The target is an acyl-CoA dehydrogenase from Streptosporangiaceae, possibly just one domain of it. The starting design is a helical minibinder of 94 residues, with no reliably predicted position on the target. Every structure and outcome here comes from computation, and none from measurement.

Target sequence: MGTTDSLAGYLRARARWRLDRVQSADGGWNARCALALLDAASYAESLPADDPLIAALKEAGCFGPYGVGEFAPDEAVAKLIDFWHSGEPWELLTAIPPVARGGAVPTRG

Starting design: NKYEDFKFEDFTEKEVEELSKVNLKLAEKNPEIRKKLKDFLSGKSPSPEEVVKFKVKIIEELEKKPDKSDEEKEGLKEMKDKLEEVKKEKKKKQ

Folding the sequences together gives this model.
């Protein structure tokens, strides 16, 4: 599974998790989260593997230490994704690297 | 239109939730439905009556669409089955 496909799969899995939580009393919040994540997944899937956004995610460690693993967010990134509810699809992807870097910095020295 | 006489009070809370889940499953692979749902939900919480009318409108639009995907056909059938259940309960109360 390629990096864009694993990212899109993760986003769709979290959208499905939101779908399963839909309630008449939630004010539409779970649906908005699910729809925003589905848009982000479609956008991510459309990106070439060498897109600068994908490169930034690799640099932030989101695809493992060598950038070739499946998308694996840390706790901070996972929370960003789970509470994403509006905005353009590219805005979520742009927000991930700073959040990941703030939560984890690979050490070279 | 055969769905226009449904009112919010014809639905239980669980029935509204089940229809919402079908709409979201349709939105998973249908960008047009996804956009309509996003527009419907933008800005504020809709009233219960608006939710029901919107869900019925999605069914009407899908029925008119030519060349439906297998997922669209399945979702349409699921939504129509739910509405027939509601219609049946409505008759029992009358």

Each design is made from, and compared with, the best one so far, called the parent sequence. Substitutions are always in the binder.

## Design 1: L37A

Binder Leu37 lies in helix 2, with no assignable contacts while the pose is uncertain. When L37A is introduced into the starting design, predicted binding improves. The binder now takes a definite position, with Ala37 against target Leu35. A small side chain probably lets the helix approach where leucine would crowd it. L37A is carried forward.

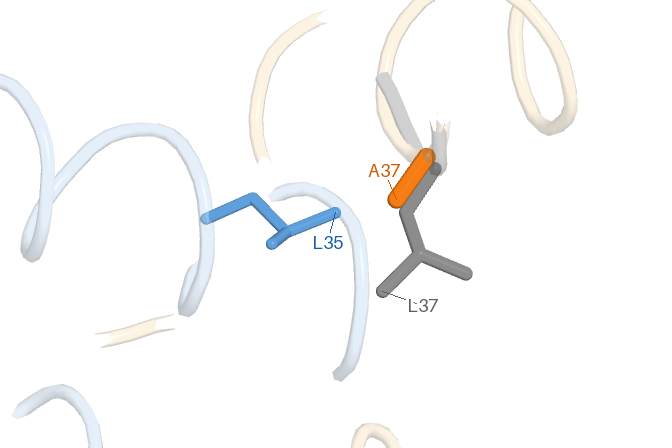
L37A beside target Leu35, with the old side chain in gray, the new one in orange and the target in blue. Dashes in these pictures mark polar contacts in a single prediction; only those that persist from model to model count as bonds in the text.

## Design 2: V22E

Binder Val22, in helix 1, has no consistent contact with the target. The prediction for V22E is that binding is down, and the pose becomes uncertain again. No lost contact explains this, though a charge in place of valine might disturb the binder's own packing. Val22 stays.

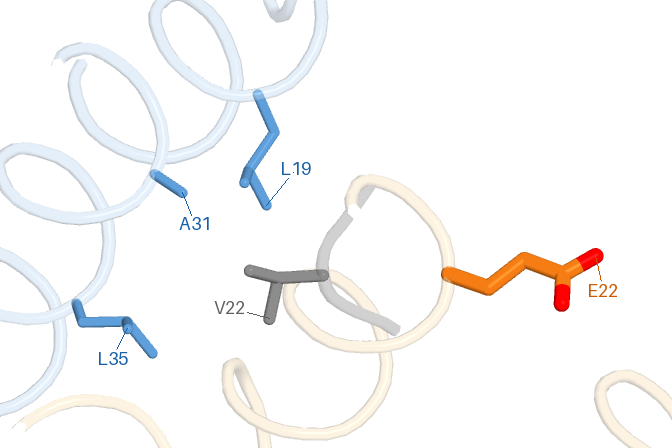
V22E laid onto the earlier design's pose, with target Leu19, Ala31 and Leu35.

## Design 3: K38R/P48N/K91E

Binder Lys38, in helix 2, rests on target Leu35 and forms a salt bridge with target Asp39. Binder Pro48 (helix 3) and Lys91 (helix 4) make no lasting contact. The K38R/P48N/K91E variant is expected to engage the target more strongly.

Arg38 keeps the lysine's contacts, reaches target Ala36 and hydrogen-bonds to the backbone of target Gly87. Asn48 grazes target Ser24, Glu91 stays out of the interface, and the backbone of binder Lys44 gains a hydrogen bond to target Arg32. Arginine's broad guanidinium group plausibly helps by serving two polar partners, but this design alone cannot apportion credit. All three substitutions are kept.

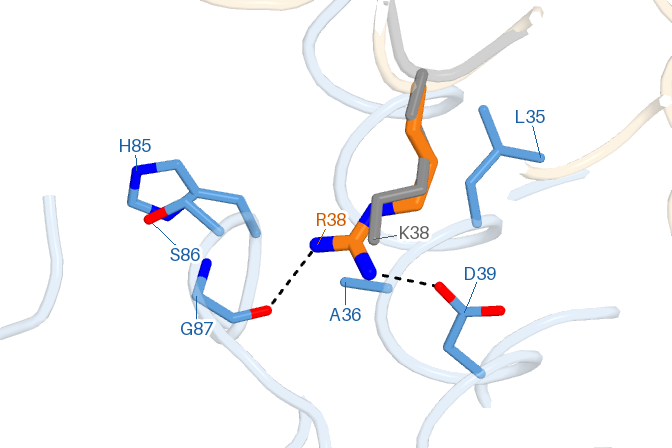
K38R with target Leu35, Ala36, Asp39 and the stretch from His85 to Gly87.

## Design 4: E17H/K21H/L24F

Along binder helix 1, Glu17 touches target Gln23, Lys21 lies against target Leu19 and Asp20, and Leu24 sits among target Leu19, Ala31 and Leu35. The predicted interface for E17H/K21H/L24F is worse than that of the parent sequence.

The pose shifts. Both histidines hydrogen-bond to target Asp20, and Phe24 meets target Ala15, Arg16, Leu19 and Leu38. Meanwhile binder Arg38 loses target Ala36 and Gly87, binder Leu41 loses its packing against target Arg32, and binder Lys29 comes near the like charge of target Arg12. The gains on helix 1 seem to come at the expense of helix 2, though no single substitution can be blamed. None is kept.

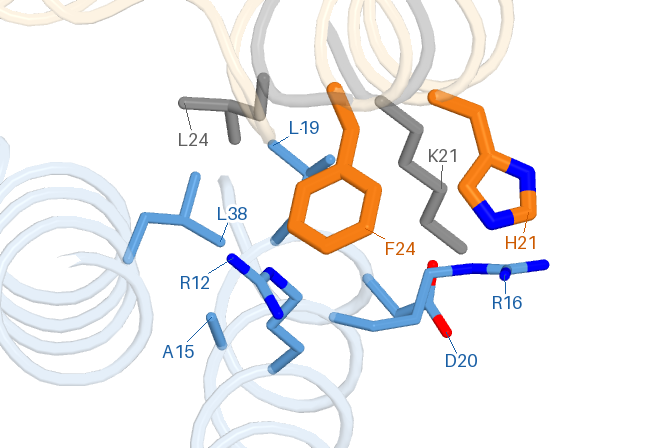
L24F and K21H, with the old binder laid onto the new pose, near target Arg12, Ala15, Arg16, Leu19, Asp20 and Leu38.

## Design 5: A37L

Binder Ala37 sits against target Leu35, and this substitution restores the original leucine. Upon A37L, the complex is predicted to form far less readily. No dependable pose remains, which agrees with design 1 and suggests that there is little room here. Ala37 stays.

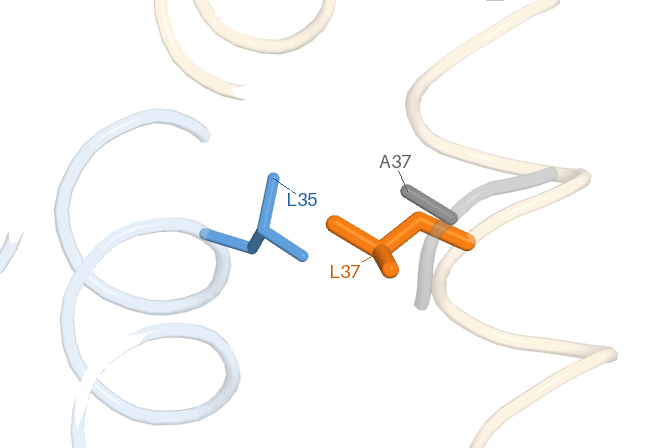
A37L laid onto the earlier design's pose, beside target Leu35.

## Design 6: E28I

Binder Glu28, in helix 1, forms a salt bridge with target Arg16 and touches target Leu38. When E28I enters the parent sequence, modelled binding declines. Ile28 contacts target Leu19 and Leu38, and binder Leu24 picks up target Val22, but the salt bridge is gone. The added nonpolar contact apparently does not repay the lost charge pair, so Glu28 is retained.

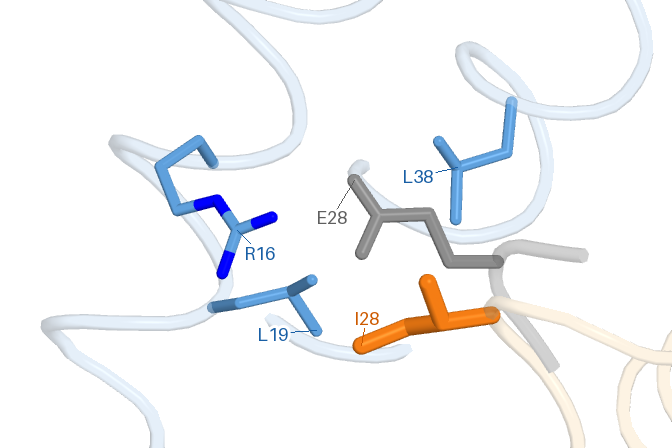
E28I with target Arg16, Leu19 and Leu38.

## Design 7: K21H

Binder Lys21, lying against target Leu19 and Asp20, now changes alone. The computed call for K21H is that binding is down. His21 keeps both neighbours and adds a hydrogen bond to the backbone of target Leu19, so the contacts do not explain the decline. A shorter, mostly neutral side chain may be less suitable beside the acidic Asp20. The substitution is dropped.

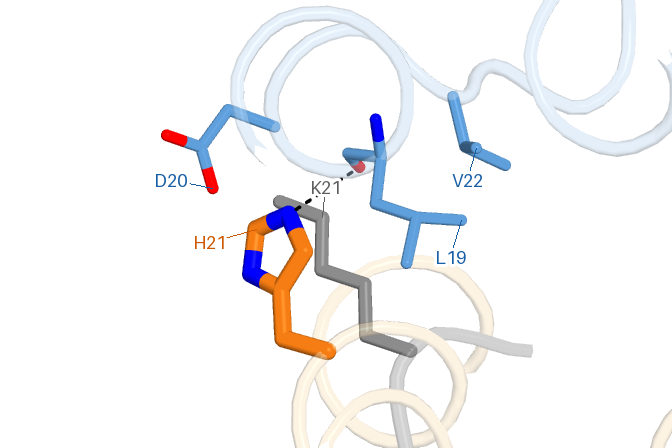
K21H with target Leu19, Asp20 and Val22.

## Design 8: K21R

The same lysine, beside target Leu19 and Asp20, becomes arginine. The K21R variant's predicted engagement with the target remains about steady. Arg21 trades the lysine's packing for a hydrogen bond to the backbone of target Val22. Keeping a long, positive side chain may be what makes the trade tolerable. With no clear gain, Lys21 stays.

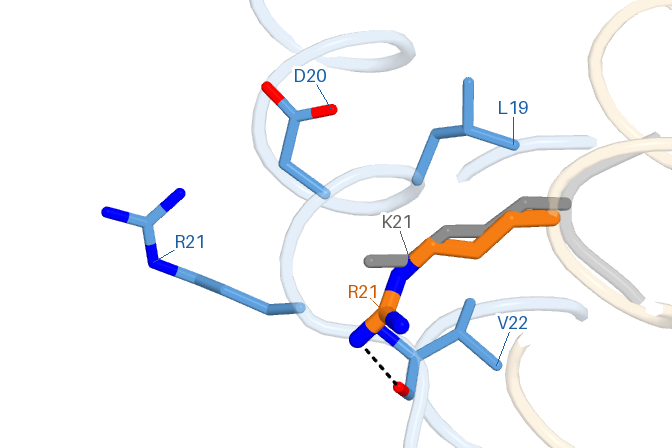
K21R with target Leu19, Asp20 and Val22.

## Design 9: R34N

Binder Arg34, in helix 2, lies across target Leu35, Leu38 and Asp39, forming a salt bridge with that aspartate and a hydrogen bond with target Ser42. For R34N, the computed interface is poorer than the parent sequence's. Asn34 reaches only target Leu35, touching it and hydrogen-bonding to its backbone. Asparagine presumably lacks the length and charge to hold the other partners. Arg34 is retained.

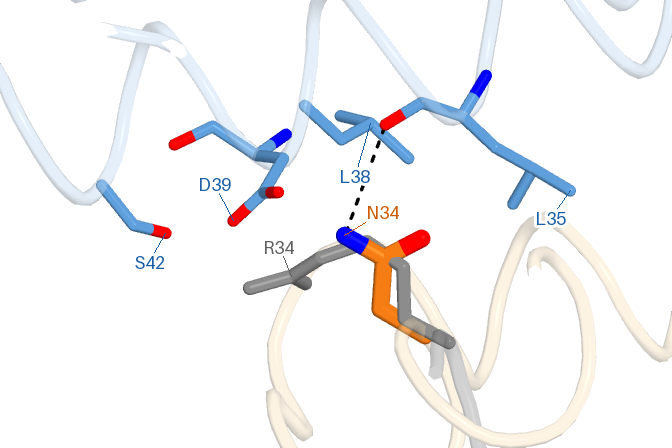
R34N with target Leu35, Leu38, Asp39 and Ser42.

## Design 10: L41I

Binder Leu41, in helix 2, rests on target Ala31 and Arg32, and its backbone hydrogen-bonds to that arginine. With L41I, the complex is expected to form less readily. Ile41 touches both residues but loses the hydrogen bond. Binder Leu24 also leaves target Ala31 and Leu35 for target Arg16, and binder Glu28 loses its salt bridge. Branching closer to the backbone may alter how both helices sit. Leu41 stays.

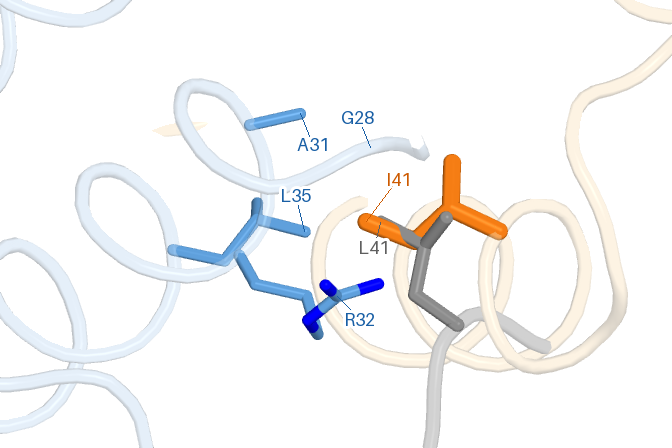
L41I with target Gly28, Ala31, Arg32 and Leu35.

## Design 11: K21T

Threonine replaces binder Lys21, the neighbour of target Leu19 and Asp20. When K21T is introduced, predicted binding declines sharply, and the binder can no longer be placed reliably. Taken with histidine and arginine, this suggests that the position needs length, positive charge or both. Threonine is also a poor helix former. The parent sequence is unchanged.

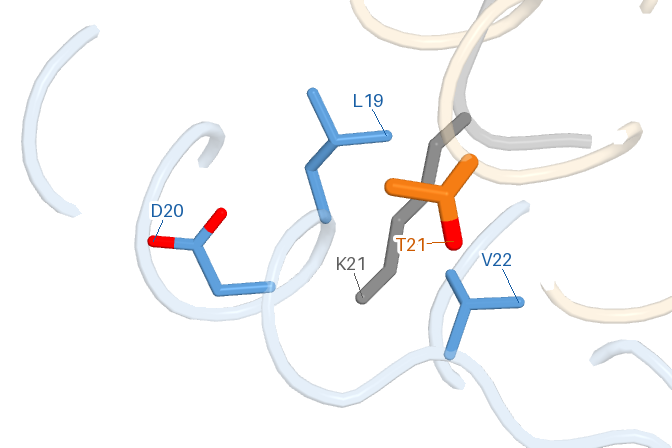
K21T laid onto the earlier design's pose, with target Leu19, Asp20 and Val22.

## Design 12: T12S/R38K/D81N

Binder Thr12 (in a loop) and Asp81 (helix 4) have no regular target partners, while binder Arg38 contacts target Leu35, Ala36, Asp39 and Gly87. The prediction for T12S/R38K/D81N is weaker binding. The pose is too uncertain to assign new contacts. Losing the arginine is the natural suspect, although the other substitutions may contribute. All three are discarded.

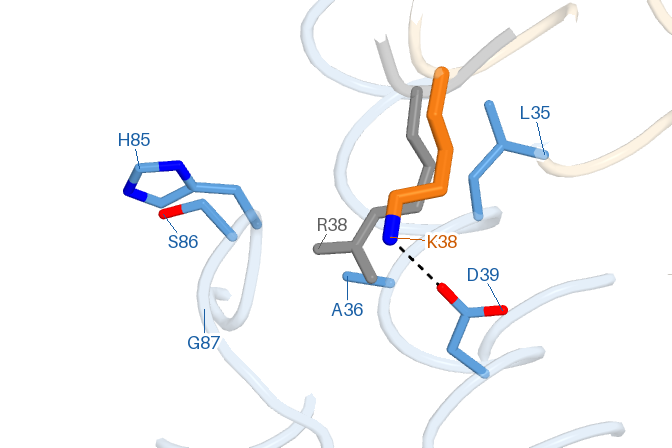
R38K laid onto the earlier design's pose, with target Leu35, Ala36, Asp39 and Gly87.

## Design 13: R38K/S45G/N48P

Binder Arg38, which links target Asp39 and Gly87, changes along with two other binder residues. Ser45, in a loop, touches target Gly27 and hydrogen-bonds to its backbone, and Asn48 brushes target Ser24. The R38K/S45G/N48P variant's modelled engagement fades greatly, leaving no settled pose. Altering several contact sites together may compound the damage, and glycine may loosen the loop. None is carried forward.

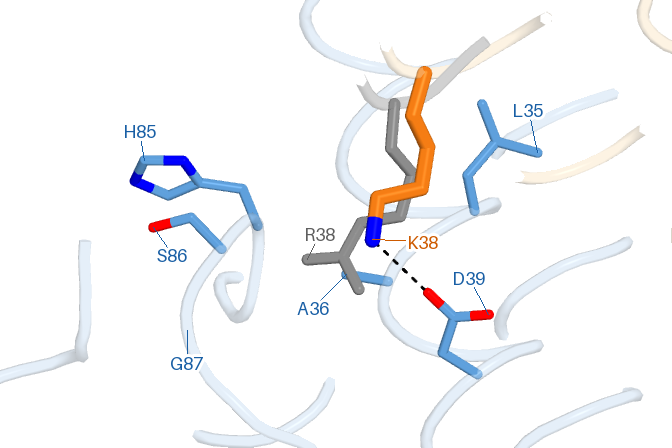
R38K from this variant, overlaid on the earlier design's pose near target Leu35, Ala36, Asp39 and Gly87.

## Design 14: R38K

Here the only residue changed is binder Arg38, the partner of target Leu35, Ala36, Asp39 and Gly87. The predicted interface for R38K is worse than the parent sequence's. Lys38 keeps target Leu35 and the salt bridge to Asp39, but loses Ala36 and the hydrogen bond to Gly87. This isolates a benefit of arginine, which likely comes from reach and hydrogen bonding, since the charge is the same. Arg38 stays.

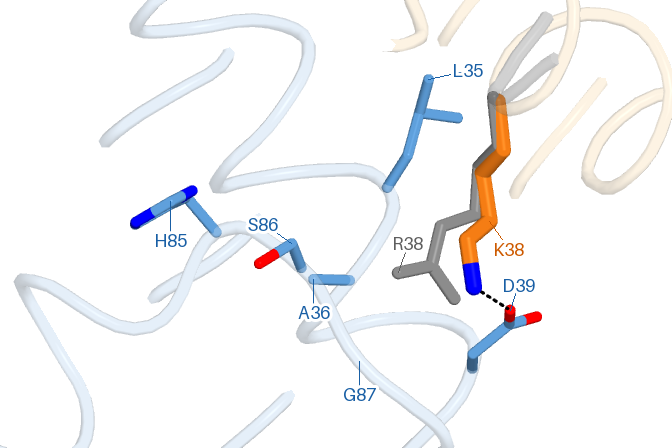
R38K with target Leu35, Ala36, Asp39, His85, Ser86 and Gly87.

## Design 15: N1S/N23M/S45T

Binder Asn1, at the chain's start, and Asn23, in helix 1, make no persistent target contact. Binder Ser45 touches and hydrogen-bonds to target Gly27. Upon N1S/N23M/S45T, the complex is predicted to form more readily.

Thr45 behaves as the serine did, while Ser1 and Met23 remain outside the interface. Hydrogen bonds are lost between binder Glu13 and target Ser24, and between binder Lys44 and target Arg32. The contacts therefore do not account for the gain, and no one substitution can be credited. All three join the parent sequence.

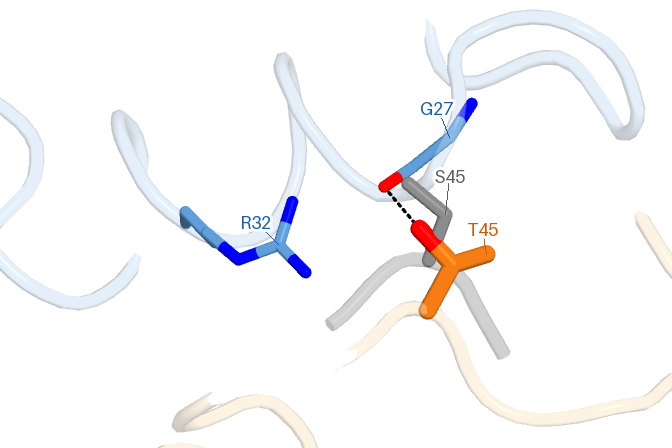
S45T with target Gly27 and Arg32.

## Design 16: S20R/K21R/E28M

In helix 1 of the new parent sequence, Ser20 skims target Val22 and Lys21 now rests against it. Binder Glu28 pairs with target Arg16 and touches target Leu38. The computed call for S20R/K21R/E28M is that binding is far down, with no trustworthy pose. K21R alone is tolerated in design 8, so suspicion falls on the lost salt bridge, the added bulk and charge at binder position 20, or the combination. None is kept.

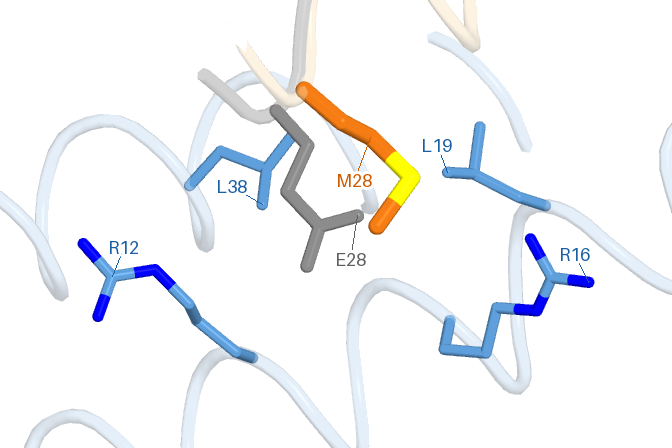
E28M laid onto the earlier design's pose, with target Arg12, Arg16, Leu19 and Leu38.

## Design 17: K29V

Binder Lys29, in helix 1, has no stable partner on the target. The K29V variant's engagement is predicted to intensify. Val29 has no partner either, and binder Thr45 loses its hydrogen bond to target Gly27, so the contacts leave the gain unexplained. Removing a positive charge might ease longer-range repulsion from the target's arginines. K29V is kept.

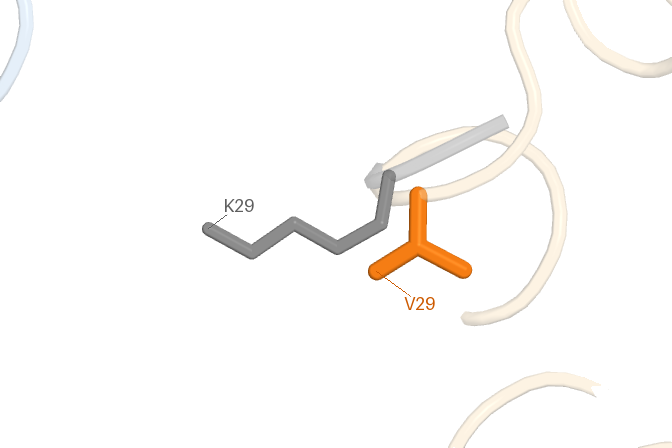
K29V, with no target residue close enough to be drawn.

## The resulting design and what the target wants

Design 17 is the best overall, carrying N1S/N23M/K29V/L37A/K38R/S45T/P48N/K91E. Its predicted binding is far better than the starting design's, and its interface is modelled with confidence.

Final sequence: SKYEDFKFEDFTEKEVEELSKVMLKLAEVNPEIRKKARDFLSGKTPSNEEVVKFKVKIIEELEKKPDKSDEEKEGLKEMKDKLEEVKKEKEKKQ

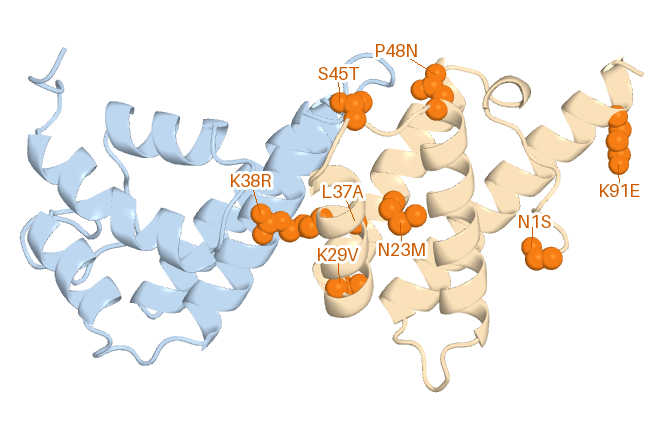
The final complex, with the target in pale blue, the binder in pale orange and side chains that differ from the start as orange spheres.

The predictions favor two binder helices covering the target's nonpolar Leu19, Ala31, Leu35 and Leu38, with complementary charges alongside. On binder helix 2, they favor a small alanine at 37 against target Leu35, and leucine at 41 against target Ala31 and Arg32. Arginines at 34 and 38 share target Asp39 while reaching target Ser42 and Gly87, respectively.

On binder helix 1, they favor a long, positive side chain at 21 near target Leu19 and Asp20, and glutamate at 28 opposite target Arg16. Binder Leu24 sits on the nonpolar patch, and binder Glu13 and Glu17 meet the target loop around Ser24, though none of these three is tested alone.

The predictions argue against a bulky leucine at binder position 37, shorter side chains at 21, 34 or 38, isoleucine at 41, and a nonpolar replacement at 28. They also caution against valuing a new contact by itself, since several designs gain one and still lose predicted binding.